The target is the bacterial phage-like element PBSX protein XkdR.

Target sequence: MRLSEAIKHLAVGAVDAESPVELLPAEVVSVSPVEIKLKENSKLIIPEDAIIIPKRMQSGGDDALEPGDRLMTAALTGGQSFFILDKV

Starting antibody Fv, numbered sequentially along each chain: VH: QVQLVQSGAEVKKPGASVKVSCKGSGYTFAHLLLHWVRQAPGQRLEWIGEILPLDGEAKYNQKFKGRVTLTVDISASTAYMELSSLRSEDTAVYYCARPELALEEGEPKYIWGQGTLVTVSS VL: DVVMTQSPLSLPVTPGEPASISCRSSQSLSFDGSNRGVNWYLQKPGQSPQLLIYGNSLRASGVPDRFSGSGSGTDFTLKISRVEAEDVGVYYCMQRSQYPRTFGQGTKVEIK

Folding the sequences together gives this model.
């Protein structure tokens, strides 16, 4: 799935649920499993099960994530899940 | 209020297939990773695979390669695990599970289905 | 596959006393210098498993602070500082650093 298609699907879902999508900077904490921490609250470690990772950033992808990578994320459903938009 | 409701128990003969459903409720079925795990009587938990409903991409335990298929129906908020070529050792309780972050806490927990007993007997 | 080996497999405890459960992986889970690949679950009698600890040491939502996790590399530990009657059940470690995800054999904790 392309990033633009994923963004469209998630944005429509957020409007239907009346839950705002928030753009939150994050940092990769580990990659096996993938876990991230939010810049705003670095004590909160998000497990990979709640992270949507673009294929290019998955293990073996052209832009695979590495610890310390800086990210912009879309936080969905009041922080129930996080879509990685891109490295920043 | 968020639940995962699984289909009922099944009795199958060796060589048959079984398809277990897992229906989500609540807000965000499509964008959380869903896991399938089984537990044979008196045995340890065993990871079968996982699927992201948003794109339908699944990863499987190679132990089940060729016999298990994970699918989703996003519009029905329902995931399916199909296991073919059943053997007596496939007798187990099958669970689906997904994470849930508390809105005000951010700490995870997991929501587990109630389990589906599959019995394979000749 | 990564084999997770738990010890002990049976742990009778006296209420109010500490308990400790060990889990050892067949290979190091320290990929890339980060090591957050172990979860701990409790399965109470007749129930689905529930998450206690994730990322080696972080408590899941609603888990009392008497539960703590630690470890790195190949050796991981779950500790209960003061066992209560409600803590009985089978405890499983699980690694999630590599595919397939694998569980330990389980440790049955019971009141003696």
């Amino acid at each position: 799935m392309r990033l633009s298609e994923a963004i469209k699907h998630l944005a429509v879902g957020a409007v239907d649920a009346e839950s705002p999508v928030e753009l939150l900077p994050a940092e990769v904490v580990s990659v096996s499993p993938v876990e991230i921490k939010l810049k705003e609250n670095s004590k909160l470690i998000i497990p990979e099960d709640a992270i949507i990772i673009p294929k290019r950033m998955q293990s073996g992808g052209d832009d695979a994530l590495e610890p310390g990578d800086r990210l912009m994320t879309a936080a969905l459903t009041g922080g129930q899940s996080f879509f990685i938009l891109d490295k920043v | 209020q968020v639940q995962l409701v699984q289909s009922g128990a099944e009795v199958k003969k060796p060589g048959a297939s079984v398809k277990v459903s897992c229906k989500g409720s609540g807000y965000t079925f499509a964008h959380l990773l869903l896991h399938w795990v089984r537990q044979a009587p008196g045995q340890r938990l065993e990871w079968i695979g996982e699927i992201l409903p948003l794109d339908g991409e699944a990863k499987y335990n190679q132990k089940f390669k060729g016999r298990v298929t994970l699918t989703v129906d996003i519009s029905a908020s329902t995931a399916y695990m199909e296991l073919s070529s059943l053997r007596s050792e496939d007798t187990a309780v099958y669970y689906c599970a997904r994470p849930e972050l508390a809105l005000e806490e951010g700490e995870p927990k997991y929501i587990w289905g109630q389990g589906t007993l599959v019995t394979v007997s000749s | 596959d990564v084999v997770m080996t738990q010890s002990p497999l049976s742990l009778p405890v006296t209420p109010g006393e500490p308990a400790s459960i060990s889990c050892r992986s067949s290979q190091s889970l320290s990929f890339d210098g980060s090591n957050r690949g172990v979860n701990w679950y409790l399965q109470k009698p007749g129930q689905s498993p529930q998450l206690l600890i994730y990322g080696n040491s972080l408590r899941a939502s609603g888990v009392p602070d008497r539960f703590s996790g630690s470890g790195s590399g190949t050796d991981f530990t779950l500790k209960i500082s003061r066992v209560e009657a409600e803590d009985v059940g089978v405890y499983y470690c699980m690694q999630r650093s590599q595919y397939p995800r694998t569980f330990g054999q389980g440790t049955k904790v019971e009141i003696k």

All structures are models, and the binding effects estimated from them have not been tested experimentally.

## Candidate 1: heavy P108I

Heavy P108I, in CDR-H3, is predicted to strengthen binding greatly. Proline rests against target P47, and isoleucine keeps that contact while also reaching target L44. Nearby, heavy L101 gains contacts with target I46 and A50, and the heavy L103 backbone hydrogen-bonds to target N41. The larger nonpolar side chain probably covers this hydrophobic patch better and lets the loop settle. This candidate becomes the running best.

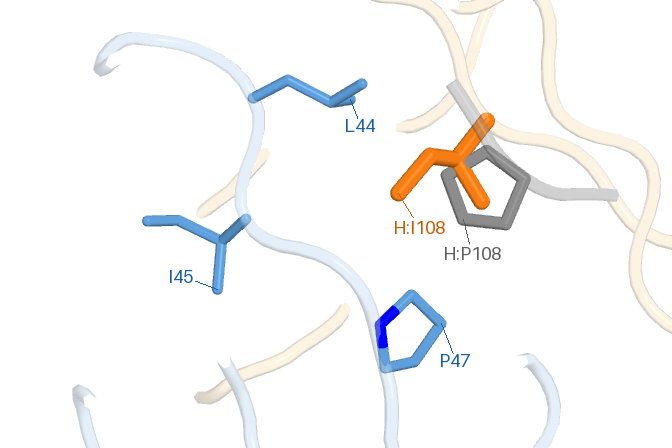
Heavy P108I, with the old side chain in gray, the new one in orange, and target L44, I45 and P47 in blue. Only one of the repeated predictions is pictured each time, with dashes for its possible hydrogen bonds; the text follows the consensus of the predictions, so the two can differ.

## Candidate 2: heavy G106I

With heavy G106I, also in CDR-H3, computed binding goes down. Glycine only grazes target L44, whereas isoleucine lies against target N41, K43 and L44. However, heavy L101 loses its packing against target Q80, and heavy L103 its hydrogen bond to target N41. The added bulk may displace the loop, and glycine is retained.

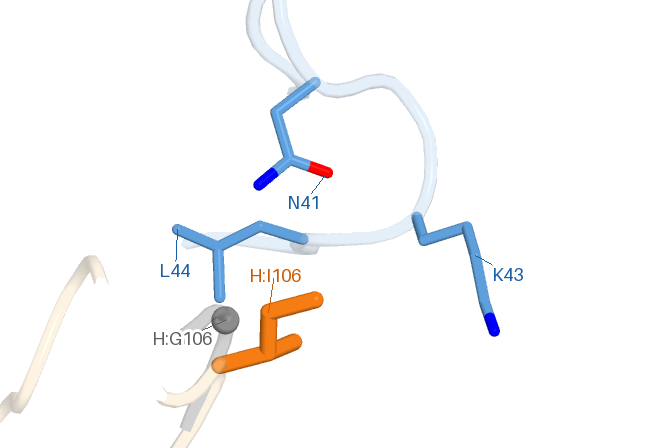
Heavy G106I beside target N41, K43 and L44.

## Candidate 3: heavy L33I

The CDR-H1 substitution heavy L33I comes out ahead in the prediction and is carried forward. Both residues touch target D49 and share a backbone-to-backbone hydrogen bond with it, while heavy L101 loses contact with target I46. These contacts do not explain the gain.

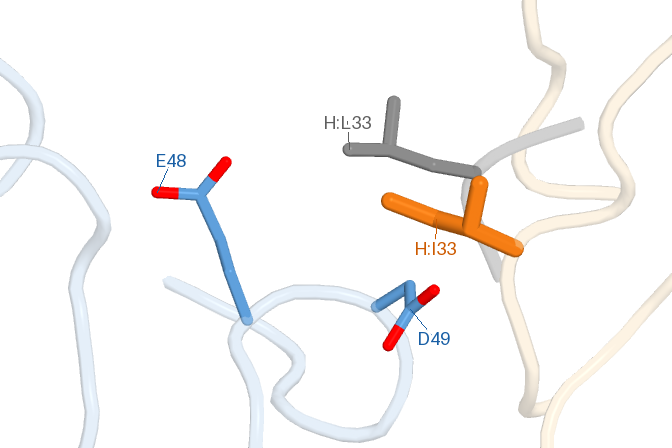
Heavy L33I with target E48 and D49.

## Candidate 4: heavy I33N

At the same position, heavy I33N is predicted to bind worse, so isoleucine stays. The backbone hydrogen bond and packing with target D49 persist, leaving no obvious cause. The ranking of isoleucine above both leucine and asparagine suggests that a nonpolar, beta-branched side chain may best support the local structure.

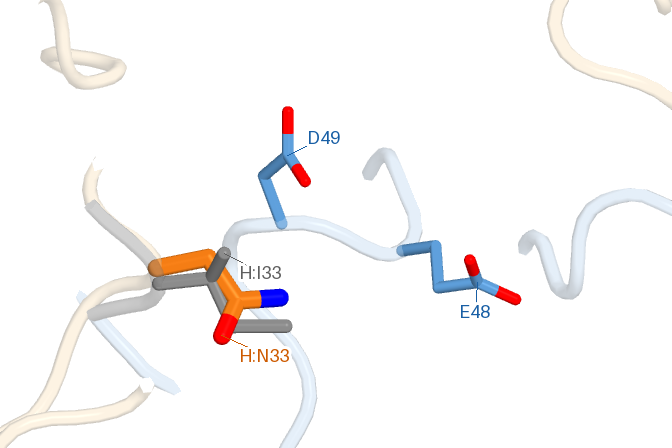
Heavy I33N with target E48 and D49.

## Candidate 5: heavy L101P

Heavy L101P, in CDR-H3, is predicted to destabilize the complex severely. Leucine contacts target L44, A50, Q80 and F82, and its backbone hydrogen-bonds to Q80. Proline keeps only the packing against A50 and Q80. Its compact ring and lack of an amide hydrogen plausibly account for these losses.

CDR-H1 is also affected: heavy Y27 leaves target T77, and heavy H31 trades its interactions with target L76 and S81 for contact with F83. The running best is unchanged.

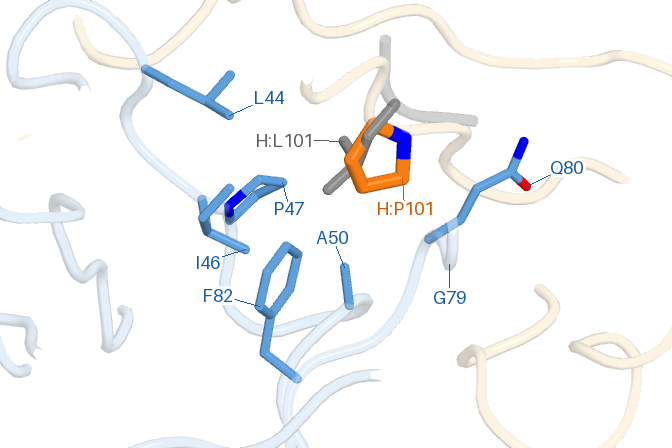
Heavy L101P among target L44, I46, P47, A50, G79, Q80 and F82.

## Candidate 6: light R36L

Light R36L, in CDR-L1, comes out behind in the prediction and is dropped. Arginine lies against target S30, E35 and I45 and forms a salt bridge with E35. Leucine touches target V29, S30 and E35 but cannot pair with the carboxylate, and light S34 loses contact with target S30. New packing elsewhere, including light F31 against target V31, apparently does not compensate.

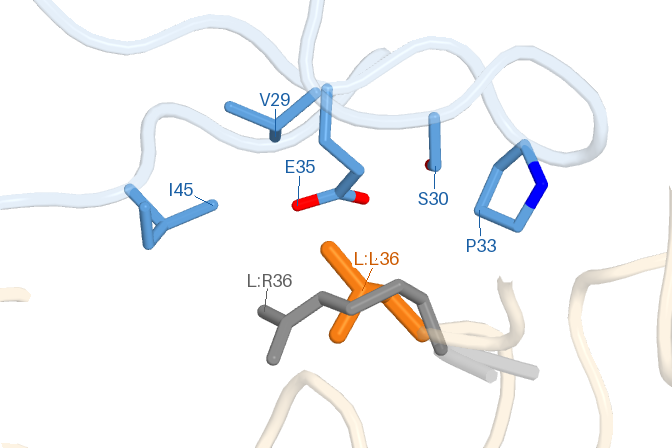
Light R36L near target V29, S30, P33, E35 and I45.

## Candidate 7: heavy L103N, heavy E107K, light G37S

Combining heavy L103N and E107K in CDR-H3 with light G37S in CDR-L1 is predicted to stabilize the complex. Heavy L103 rests against target L38 and F82. Asparagine instead touches target L44 and hydrogen-bonds to Q80, to the G79 backbone and, through its own backbone, to N41. Heavy L101 also gains contacts with target I46 and P47.

Before and after the change, heavy 107 only brushes target L44, and light 37 only brushes target P33. This comparison cannot apportion the gain, and all three substitutions enter the running best.

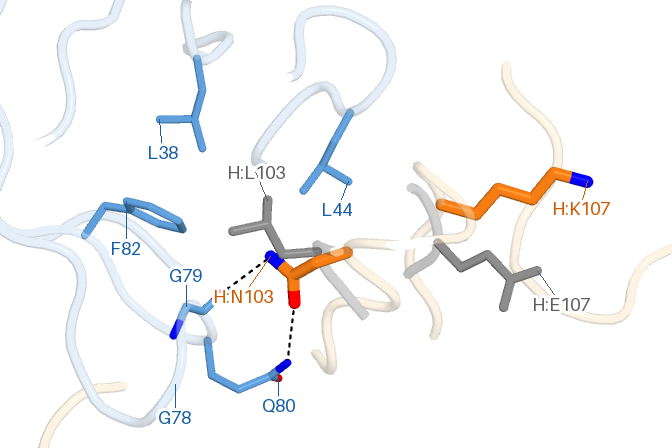
Heavy L103N and E107K with target L38, L44, G78, G79, Q80 and F82.

## Candidate 8: heavy L32K, heavy E100S, light R101Y

When heavy L32K (CDR-H1), heavy E100S (CDR-H3) and light R101Y (CDR-L3) are made together, computed binding goes down sharply. Heavy K32 keeps contact with target A50 and exchanges S81 for Q80, to which it hydrogen-bonds. Heavy 100 remains marginal to the interface.

Light Y101 lacks the arginine's salt bridge to target E48, and light Y99 loses its hydrogen bond to the same glutamate. Light R96 leaves target P33 and E35 to pair with D49. Disruption of this charged network is a plausible cause, although no substitution is isolated. None is kept.

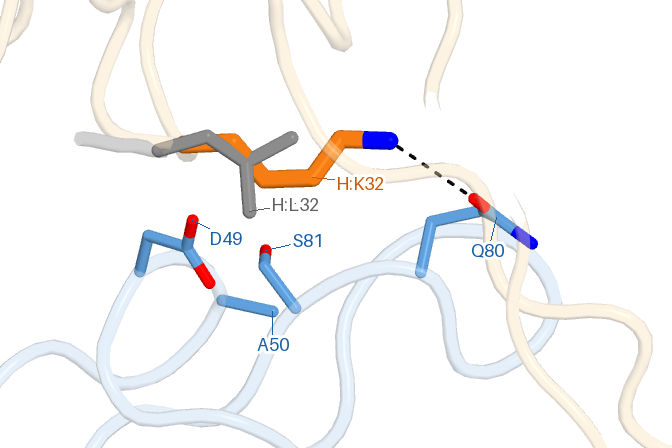
Heavy L32K beside target D49, A50, Q80 and S81.

## Candidate 9: heavy L32M

Heavy L32M, in CDR-H1, is predicted to bind about as well as the running best. Methionine contacts target Q80 in place of A50 and S81, and light D32 picks up target S30. The exchange appears to be even, and leucine stays.

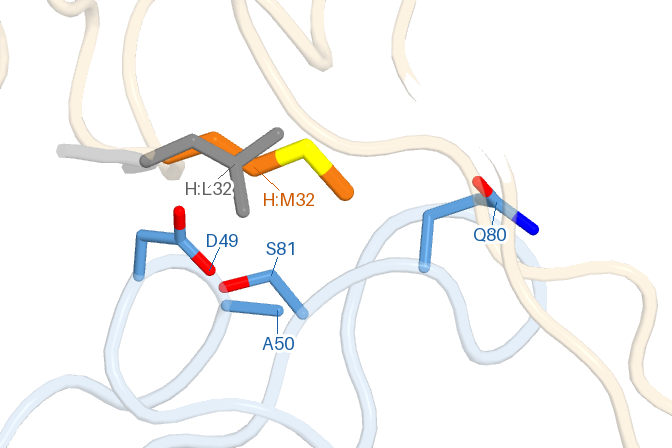
Heavy L32M beside target D49, A50, Q80 and S81.

## Candidate 10: heavy N103L

The CDR-H3 reversion heavy N103L leaves computed binding essentially unchanged. Leucine rests against target G79, without the asparagine's hydrogen bonds or its contact with target L44. Those bonds may only repay the cost of removing water from polar groups, and asparagine alone cannot be credited with the gain in candidate 7. The running best retains heavy N103.

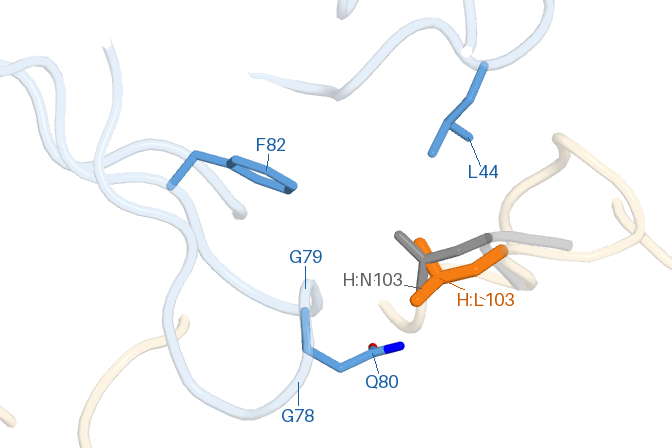
Heavy N103L with target L44, G78, G79, Q80 and F82.

## Candidate 11: heavy E100Q

Heavy E100Q, in CDR-H3, comes out level in the prediction and is not adopted. Both side chains scarcely reach target Q80, which suggests that the negative charge matters little here.

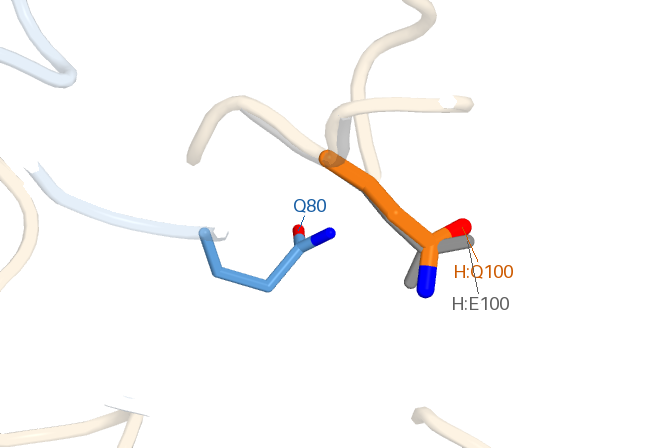
Heavy E100Q near target Q80.

## Candidate 12: heavy H31L

In CDR-H1, heavy H31L is predicted neither to strengthen nor to weaken binding appreciably. Leucine preserves the contact with target L76 and the backbone hydrogen bond to target S81, while touching T77 instead of I52. Heavy T28 gains a hydrogen bond to target T77. The site seems to accommodate either side chain, and histidine remains.

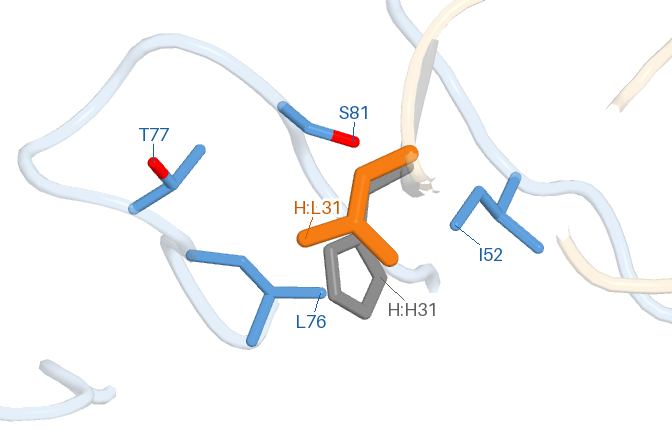
Heavy H31L among target I52, L76, T77 and S81.

## Candidate 13: light R96N

Light R96N, in CDR-L3, is predicted to weaken binding. Asparagine still touches target P33, but the salt bridge with target E35 disappears. Heavy H35 gains packing against target D49, while heavy E50 comes close to that like-charged residue. Lost attraction and added repulsion probably both contribute, and arginine is kept.

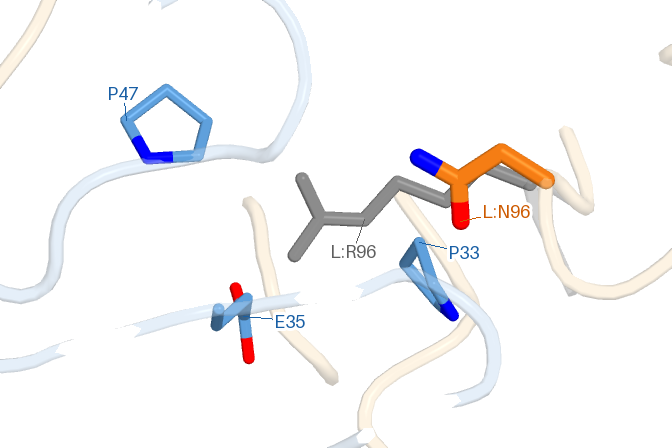
Light R96N with target P33, E35 and P47.

## Candidate 14: light R96H

Light R96H, at the same site, comes out behind the running best in the prediction. Histidine likewise keeps target P33 without bridging to E35, and heavy E50 again approaches target D49. Light R101 switches its salt bridge from target E48 to D49, light Y99 loses its bond to E48, and light Y54 loses packing against target I45. Shorter and mostly neutral, histidine seems unable to replace arginine, which stays.

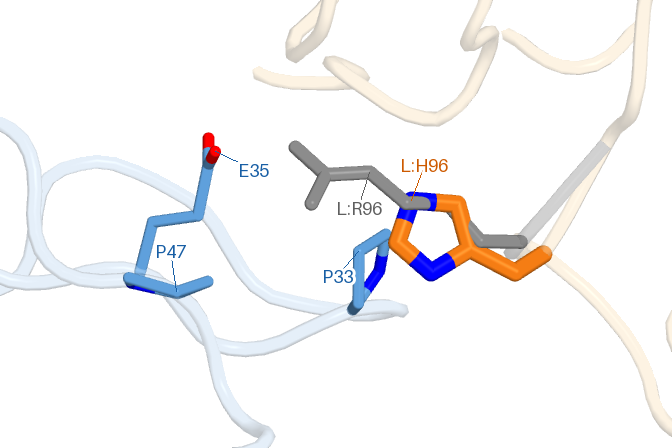
Light R96H with target P33, E35 and P47.

## Candidate 15: heavy E57Y

With heavy E57Y, in CDR-H2, computed binding holds about steady. The glutamate pairs with target K55 in the starting model but hardly reaches it in the running best, and tyrosine makes no persistent target contact. The position appears peripheral, and the substitution is not carried forward.

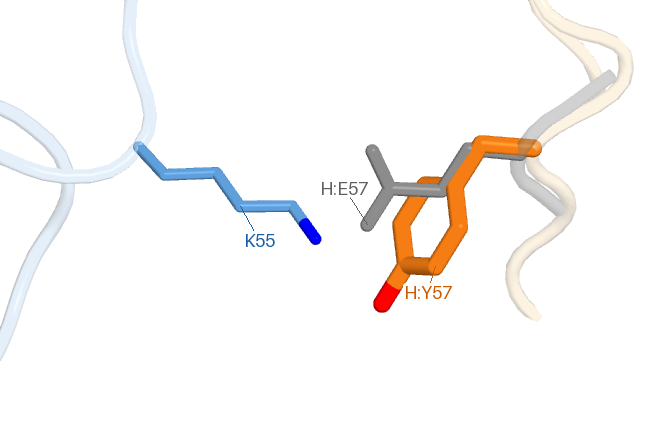
Heavy E57Y near target K55.

## Final design and target preferences

Candidate 7 is the overall best and is predicted to bind far better than the starting design, with a confidently modeled interface. It carries heavy L33I, L103N, E107K and P108I, together with light G37S.

Final sequence: VH: QVQLVQSGAEVKKPGASVKVSCKGSGYTFAHLILHWVRQAPGQRLEWIGEILPLDGEAKYNQKFKGRVTLTVDISASTAYMELSSLRSEDTAVYYCARPELANEEGKIKYIWGQGTLVTVSS VL: DVVMTQSPLSLPVTPGEPASISCRSSQSLSFDGSNRSVNWYLQKPGQSPQLLIYGNSLRASGVPDRFSGSGSGTDFTLKISRVEAEDVGVYYCMQRSQYPRTFGQGTKVEIK

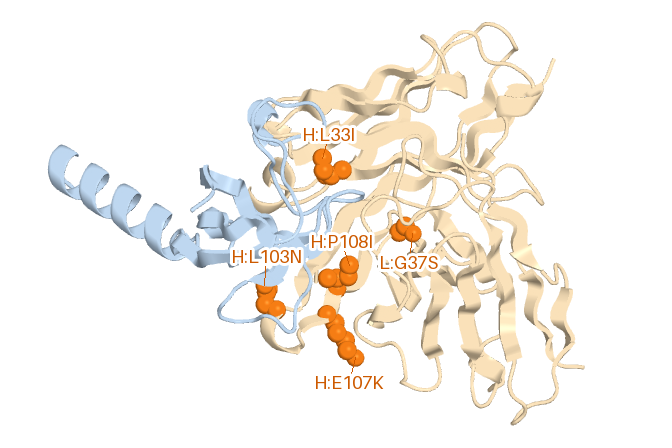
The final complex, with the target in pale blue, the binder in pale orange, and side chains that differ from the start as orange spheres.

The predictions favor nonpolar CDR-H3 side chains on the target's hydrophobic surface: isoleucine at heavy 108 against target P47, and leucine at heavy 101 against target I46, P47, A50 and F82, with its backbone bonded to Q80. Isoleucine is preferred at heavy 33, which joins heavy H35 and Y110 in hydrogen-bonding to target D49. On the light chain, the models favor arginines at 36 and 96 facing target E35, and probably at 101 facing target E48, although that position is changed only in combination.

Heavy 31, 32, 57, 100 and 103 tolerate the single substitutions tried, without predicted benefit. The predictions disfavor proline at heavy 101, asparagine at heavy 33, isoleucine in place of heavy G106, and loss of the light-chain salt bridges.